# Reading a nanobody interface on a bacterial response regulator

The surface this nanobody covers consists of a β-strand, the face of a neighbouring helix and the surrounding loops. It belongs to a two-component system response regulator from Actinomycetes, and the sequence may represent just one domain.

Target: MDDSRHEVRRAGRTVELSPTEYRLLNYLLSHQGHVLSRAQILEAVWQYDFGGDTVVVERFISNLRRKIDQGHAPLLHTVRGVGYTLREQAHK

Starting nanobody: QVQLVESGGGLAQAGGSLRLSCAASGRSINSYAMAWFRQPPGKEREFVAAGKWSLDLTYYADSVKGRFTISRDNAKNTVYLQMNSLKPEDTAVYYCAADLRFSAARSEKWAYWGQGTQVTVSS

The two are predicted to dock like this:
């Protein structure tokens, strides 16, 4: 699978994603509107057995948010104590 | 369920342009990811471009980036593929696809498909 070869754009502007950031975005998209825990994301994107350290998820979520939401209405949302979700703005 | 009909295919010269249309009916495309795939002669169907406009996200295969633009007209429930700087290797049957889940890479993951429109680019 060479999904990492696709050009991603936010609102028409190219967003340069690492392979892991690209997989993270695609996982969030496939579960759009659902809140995914750090453990779920770790297992899906880093292929469980990563050692169970979910702090890497926070790092990549932060990087992805910076790359896709900077200068735009946010798509990537933190639900404190639960996890993360990708969803359209409530206002539009 | 969504029904998709492509149009706008035809013959073009290398360096020319074509605009493909995908008219959707049955459901509004606003909730769907919409994509274009193509099948070159003797080859497997391959990804071209996709959009999920409720999220302002679009995706392009490396082979078409900078030359093709996916867009939509929500009022007409129609998705477009503007194809500029056409090359003979762009020759293919072009298919429109729709799915509630976004899976840009895998053609088997898309639920709804049009019947295809032929694009032929001569050198």
């Amino acid at each position: 699978m060479d999904d990492s070869r696709h050009e991603v754009r936010r609102a028409g502007r190219t967003v340069e994603l690492s392979p892991t950031e690209y997989r993270l975005l695609n996982y969030l998209l496939s579960h759009q509107g659902h809140v995914l825990s750090r453990a779920q994301i770790l297992e899906a994107v880093w292929q469980y057995d990563f050692g169970g350290d979910t702090v890497v998820v926070e790092r990549f979520i932060s990087n992805l948010r910076r790359k896709i939401d900077q200068g735009h209405a946010p798509l990537l949302h933190t639900v404190r104590g639960v996890g993360y979700t990708l969803r359209e703005q409530a206002h539009k | 369920q969504v029904q998709l009909v492509e149009s706008g295919g035809g013959l073009a010269q290398a360096g020319g342009s074509l605009r493909l249309s995908c008219a959707a009916s049955g459901r509004s495309i606003n909730s769907y990811a919409m994509a274009w795939f193509r099948q070159p002669p003797g080859k497997e169907r391959e990804f071209v471009a996709a959009g999920k406009w409720s999220l302002d996200l679009t995706y392009y295969a490396d082979s078409v980036k900078g030359r093709f633009t996916i867009s939509r007209d929500n009022a007409k429930n129609t998705v477009y593929l503007q194809m500029n700087s056409l090359k003979p290797e762009d020759t293919a049957v072009y298919y429109c696809a729709a799915d509630l889940r976004f899976s840009a890479a895998r053609s088997e993951k898309w639920a709804y498909w049009g019947q295809g429109t032929q694009v032929t680019v001569s050198s």

Numbering is sequential along each chain, not by an antibody scheme. All structures and outcomes here are computed, with each mutant judged on its predicted interface and not in an experiment.

At the start, the binder's D56, T58 and Y60 make backbone hydrogen bonds to the target's A11, R9 and E7, much like an extra strand. Binder L55, L57 and Y59 in CDR2 lie against the loops and helix, and F102 in CDR3 touches target L29. Each mutant is compared with the parent, meaning the best design so far.

## 1. F to L at position 102

Predicted binding is weaker, so the starting design remains the parent. The binder's F102 rests on L29 of the target helix, but with leucine the model cannot place the nanobody reliably. The larger ring may supply contact that this version of the interface needs.

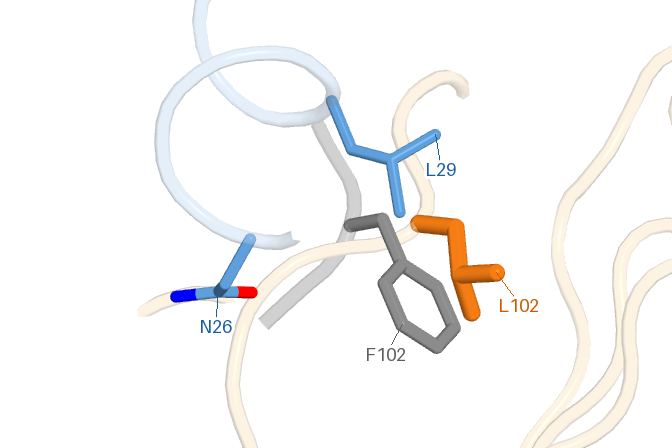
F to L at position 102 near target N26 and L29, with the old side chain gray, the new one orange and target residues blue. Dashes in these pictures mark polar contacts in a single prediction; some don't hold up in repeat predictions, and the text doesn't count them.

## 2. L to A at position 55

Predicted affinity is much lower, and the mutation is dropped. In the parent, this CDR2 leucine nestles among target Q32, L75, R87 and E88. The alanine mutant has no dependable binding pose, probably because a methyl group leaves most of that space empty.

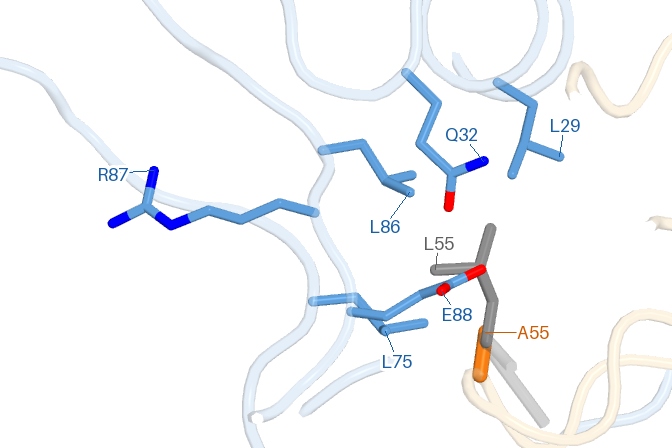
L to A at position 55, with target L29, Q32, L75, L86, R87 and E88.

## 3. D to E at position 56

Predicted binding improves, and this mutant becomes the parent. The binder's aspartate touches target R10 and A11 and makes a backbone hydrogen bond with A11. Glutamate keeps that bond and forms a salt bridge with R10. The charge is the same, so the likely advantage is reach: an extra methylene brings the carboxylate to the arginine.

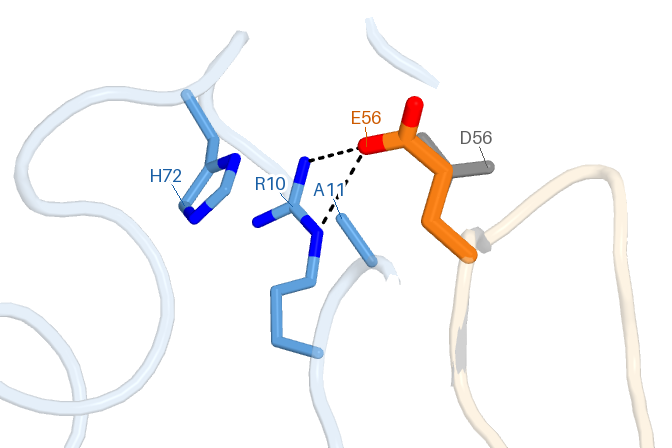
D to E at position 56 beside target R10, A11 and H72.

## 4. L to E at position 55 and F to L at position 102

Together these give far weaker predicted binding, and neither is kept. The parent's contacts from L55 to the patch around target L75, and from F102 to target L29, give way to an uncertain pose. Burying a carboxylate near target L75 and E88 could be costly, but leucine at 102 was unfavorable in mutant 1, so the blame cannot be assigned.

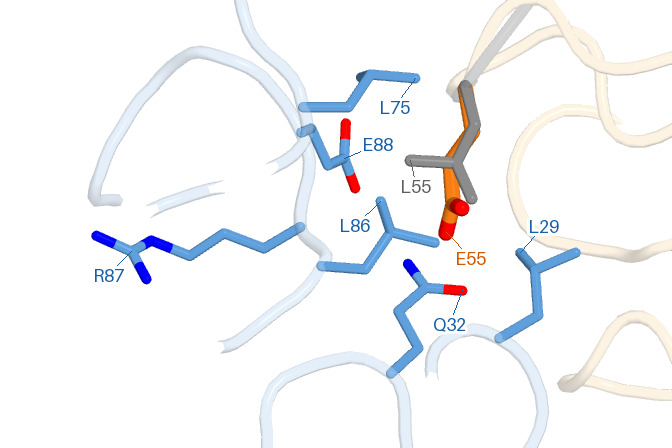
L to E at position 55, laid onto the parent's pose, with target L29, Q32, L75, L86, R87 and E88.

## 5. T to Q at position 58

Predicted binding is essentially unchanged, so threonine stays. Both binder residues pair with target R9 through the backbone, and glutamine adds a hydrogen bond to the backbone of target G12. Nearby, binder L55 trades target R87 for L86, and binder Y59 picks up target H6. The backbone pairing seems to be what matters at 58; an exposed hydrogen bond may gain little over one to water.

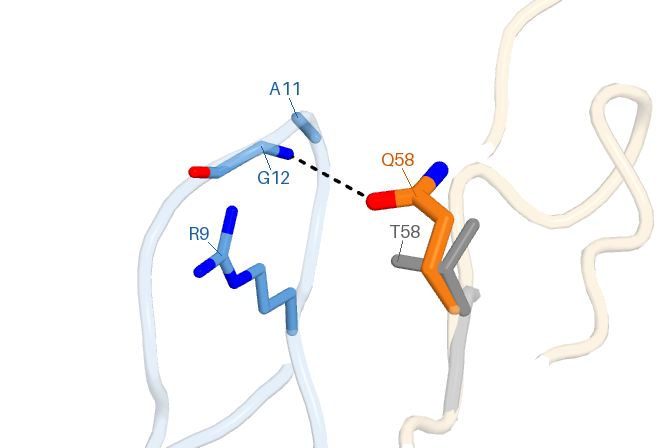
T to Q at position 58 alongside target R9, A11 and G12.

## 6. S to R at position 54 and A to D at position 105

The pair has higher predicted affinity and is carried forward. Where the binder's serine only grazes target E88, arginine lies against it and forms a salt bridge. In CDR3, aspartate at 105 makes fuller contact with target H6 than alanine did.

Binder L55 and Y59 shift as in mutant 5, where those shifts brought no benefit. The salt bridge is an appealing explanation, though this mutant cannot separate the two mutations.

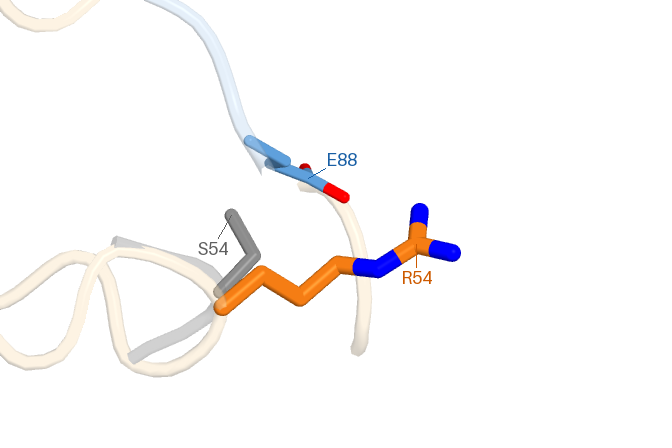
S to R at position 54 next to target E88.

## 7. R to P at position 54

Predicted binding is sharply reduced, and the parent keeps its arginine. The well-defined complex with a salt bridge to target E88 is replaced by one the model is unsure of. Proline removes the charge and restricts the backbone, so it may also distort CDR2 right beside binder L55.

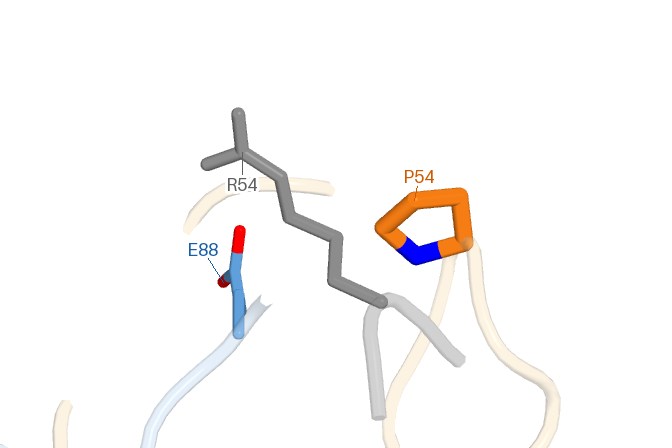
R to P at position 54, laid onto the parent's pose, with target E88.

## 8. K to Q at position 52 and R to N at position 54

Predicted affinity is far lower, and both mutations are discarded. Binder N54 only brushes target E88, with no salt bridge. Position 52 stays peripheral, skimming target Q32 as lysine and both L29 and Q32 as glutamine. Binder L55 also loses target L86, while binder Y59 loses target H6 and its hydrogen bond to N26. Removing two positive charges may loosen CDR2 as a whole, but their separate effects are unknown.

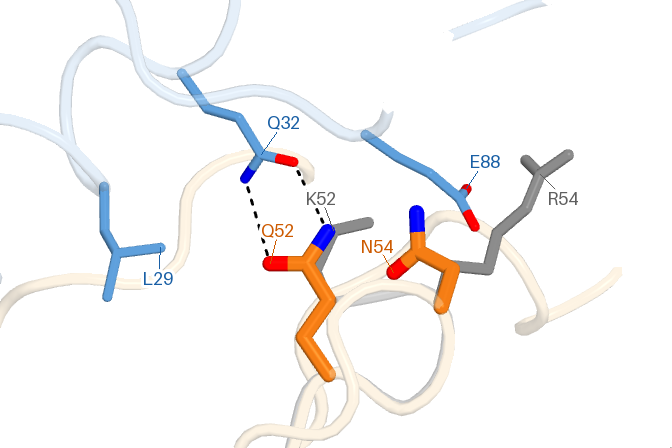
R to N at position 54 and K to Q at position 52, with target L29, Q32 and E88.

## 9. S to N at position 103

There is no real change in predicted binding, and the parent stands. Neither side chain at this CDR3 position touches the target consistently, which probably explains the tolerance. A new contact between binder Y59 and target L25 makes no evident difference.

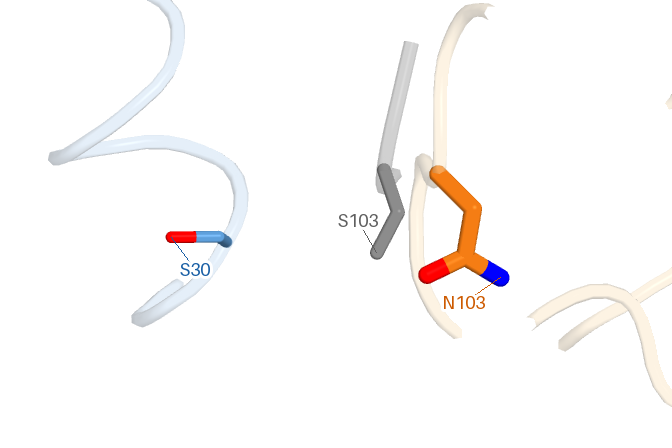
S to N at position 103, with target S30.

## 10. L to I at position 55

Isoleucine gives weaker predicted binding and is not kept. The binder retains a backbone hydrogen bond from this position to target R10 and still touches target L75 and E88, but loses Q32 and L86. The two side chains are isomers, so shape is the likely cause: isoleucine branches close to the backbone, while leucine carries its bulk farther out.

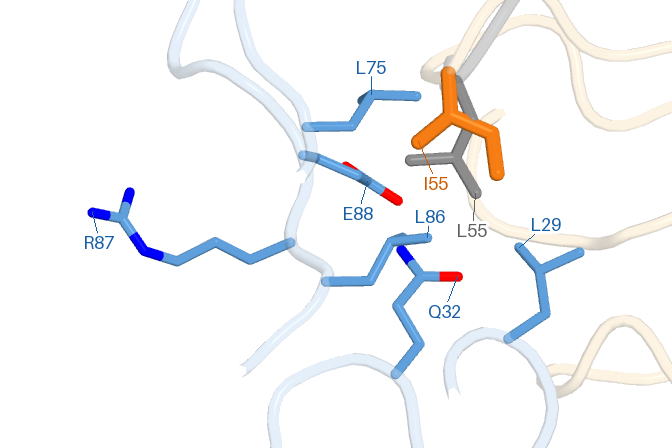
L to I at position 55 among target L29, Q32, L75, L86, R87 and E88.

## 11. E to G at position 56 and D to I at position 105

Predicted binding is much weaker, leaving the parent in place. Binder G56 preserves the backbone bond to target A11 but gives up the packing there and the salt bridge to R10. Binder I105 touches target H6, as aspartate did. Elsewhere, binder K52 gains a hydrogen bond to target Q32 and binder Y59 loses target H6. The contacts point toward position 56, although the mutation at 105 may contribute.

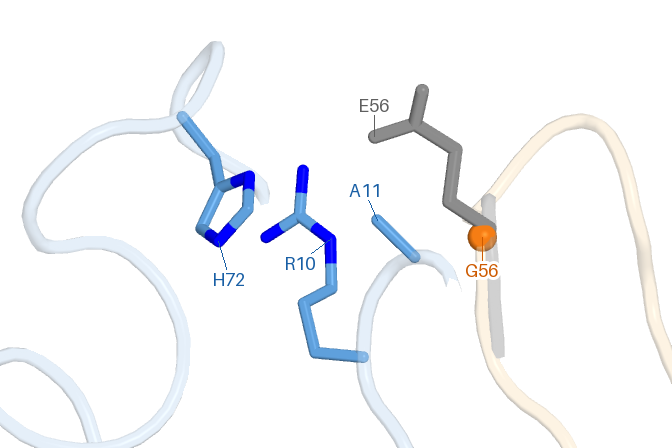
E to G at position 56 beside target R10, A11 and H72.

## 12. F to L at position 102

Predicted affinity is higher, making this the new parent. Leucine sits against target L29 just as phenylalanine does, so the contacts do not explain the gain.

The same mutation was unfavorable in mutant 1, before the binder had R54, E56 and D105. Perhaps those residues hold the pose well enough for a smaller hydrophobic side chain to settle in. A mutation's effect can depend on its background.

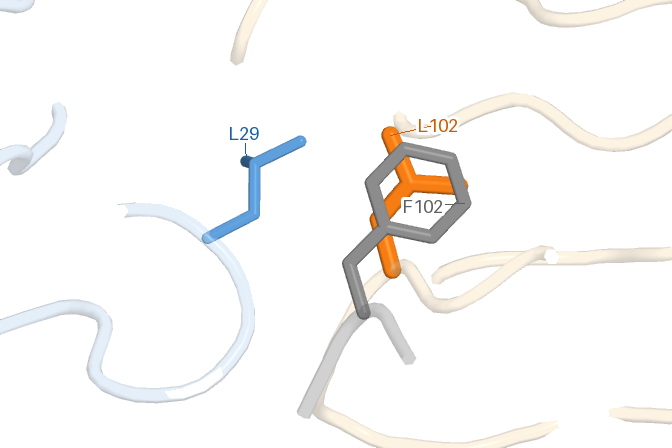
F to L at position 102 against target L29.

## 13. K to E at position 52

Predicted binding is greatly reduced, so lysine stays. The binder's K52 only skims target Q32 and E88. Glutamate keeps the faint Q32 contact alone, and binder D62 gains a contact with target R5. Such small changes hardly explain the drop. Electrostatics may, since charges act at a distance and the mutation puts a negative one near target E88.

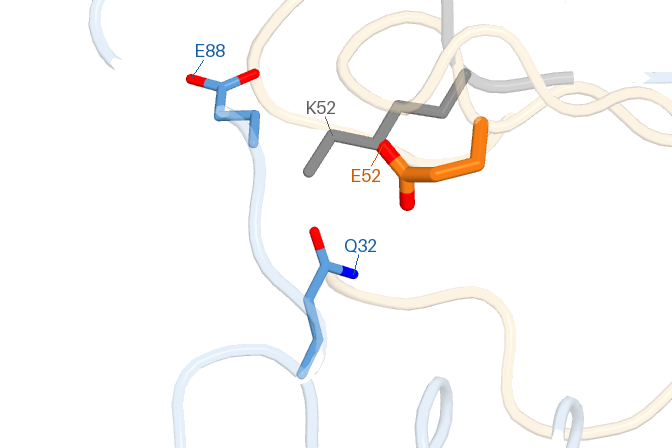
K to E at position 52, with target Q32 and E88.

## 14. R to I at position 54 and L to I at position 55

This combination has far lower predicted affinity and is set aside. In the parent, R54 pairs with target E88 and L55 fills the adjoining patch; the mutant has no clear docking position. Isoleucine at 55 was already unfavorable alone, and losing the salt bridge plausibly compounds the damage.

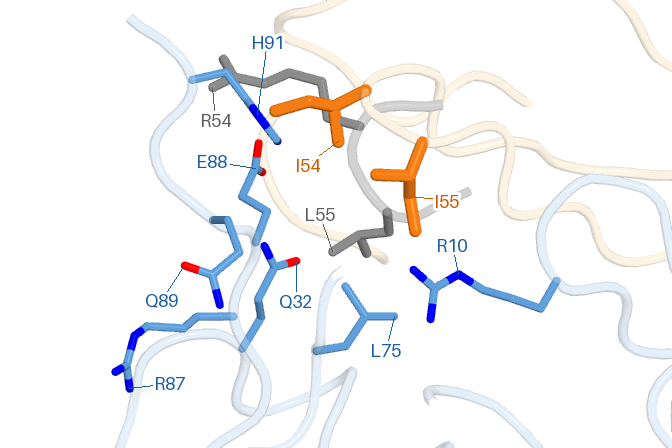
R to I at position 54 and L to I at position 55, laid onto the parent's pose, with target R10, Q32, L75, R87, E88, Q89 and H91.

## 15. K to H at position 52 and E to G at position 56

Predicted binding is far weaker, and the parent is retained. The model no longer finds a trustworthy arrangement of the two proteins. Glycine cannot form the parent's salt bridge to target R10, and histidine, mostly neutral, is probably a poor substitute for lysine near target E88. Either or both could be responsible.

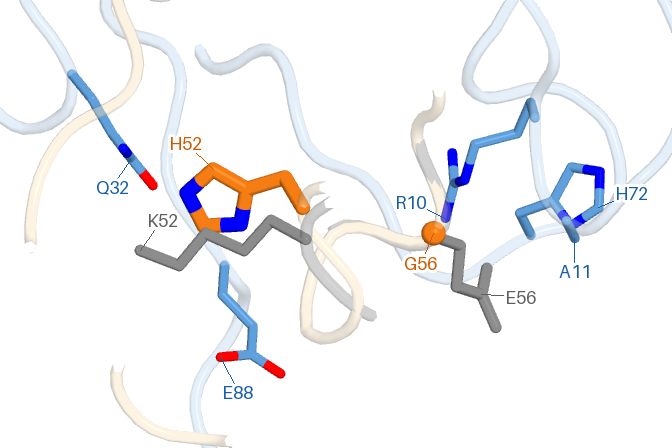
E to G at position 56 and K to H at position 52, with target R10, A11, Q32, H72 and E88.

## 16. E to D at position 56

Going back to aspartate lowers predicted affinity, so glutamate stays. The packing and backbone bond with target A11 survive, but the salt bridge to R10 disappears, and binder L57 loses target L29. This mirrors mutant 3 and supports the idea that the acid needs sufficient length.

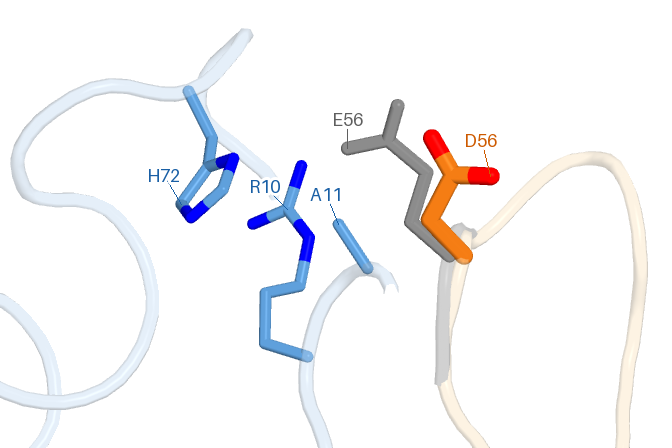
E to D at position 56 beside target R10, A11 and H72.

## What this target wants from a binder

The best design is mutant 12, with much stronger predicted binding than the start and a confidently modelled interface. It carries S to R at position 54, D to E at position 56, F to L at position 102 and A to D at position 105.

Final nanobody: QVQLVESGGGLAQAGGSLRLSCAASGRSINSYAMAWFRQPPGKEREFVAAGKWRLELTYYADSVKGRFTISRDNAKNTVYLQMNSLKPEDTAVYYCAADLRLSADRSEKWAYWGQGTQVTVSS

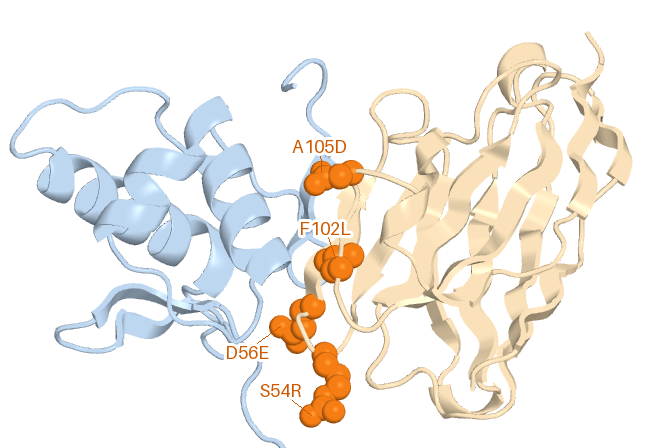
The final complex, with the target pale blue, the binder pale orange and side chains that differ from the start as orange spheres.

The predictions favor an interface carried by CDR2. Binder positions 56, 58 and 60 pair through the backbone with target A11, R9 and E7. Binder L57 and Y59, never mutated here, reach the helix at target L29, with Y59 also hydrogen bonding to N26.

The favored side chains are leucine at binder position 55 for the patch around target L75, glutamate at 56 to reach target R10, and arginine at 54 with lysine at 52 near target E88. Position 102 suits a hydrophobic residue against target L29, with leucine preferred only in the later background. Positions 58 and 103 tolerate the polar swaps tried, and the separate value of D105 is unresolved.

The predictions argue against a small or β-branched residue at 55, a shorter side chain at 56, proline at 54, and removing or reversing the positive charges facing target E88.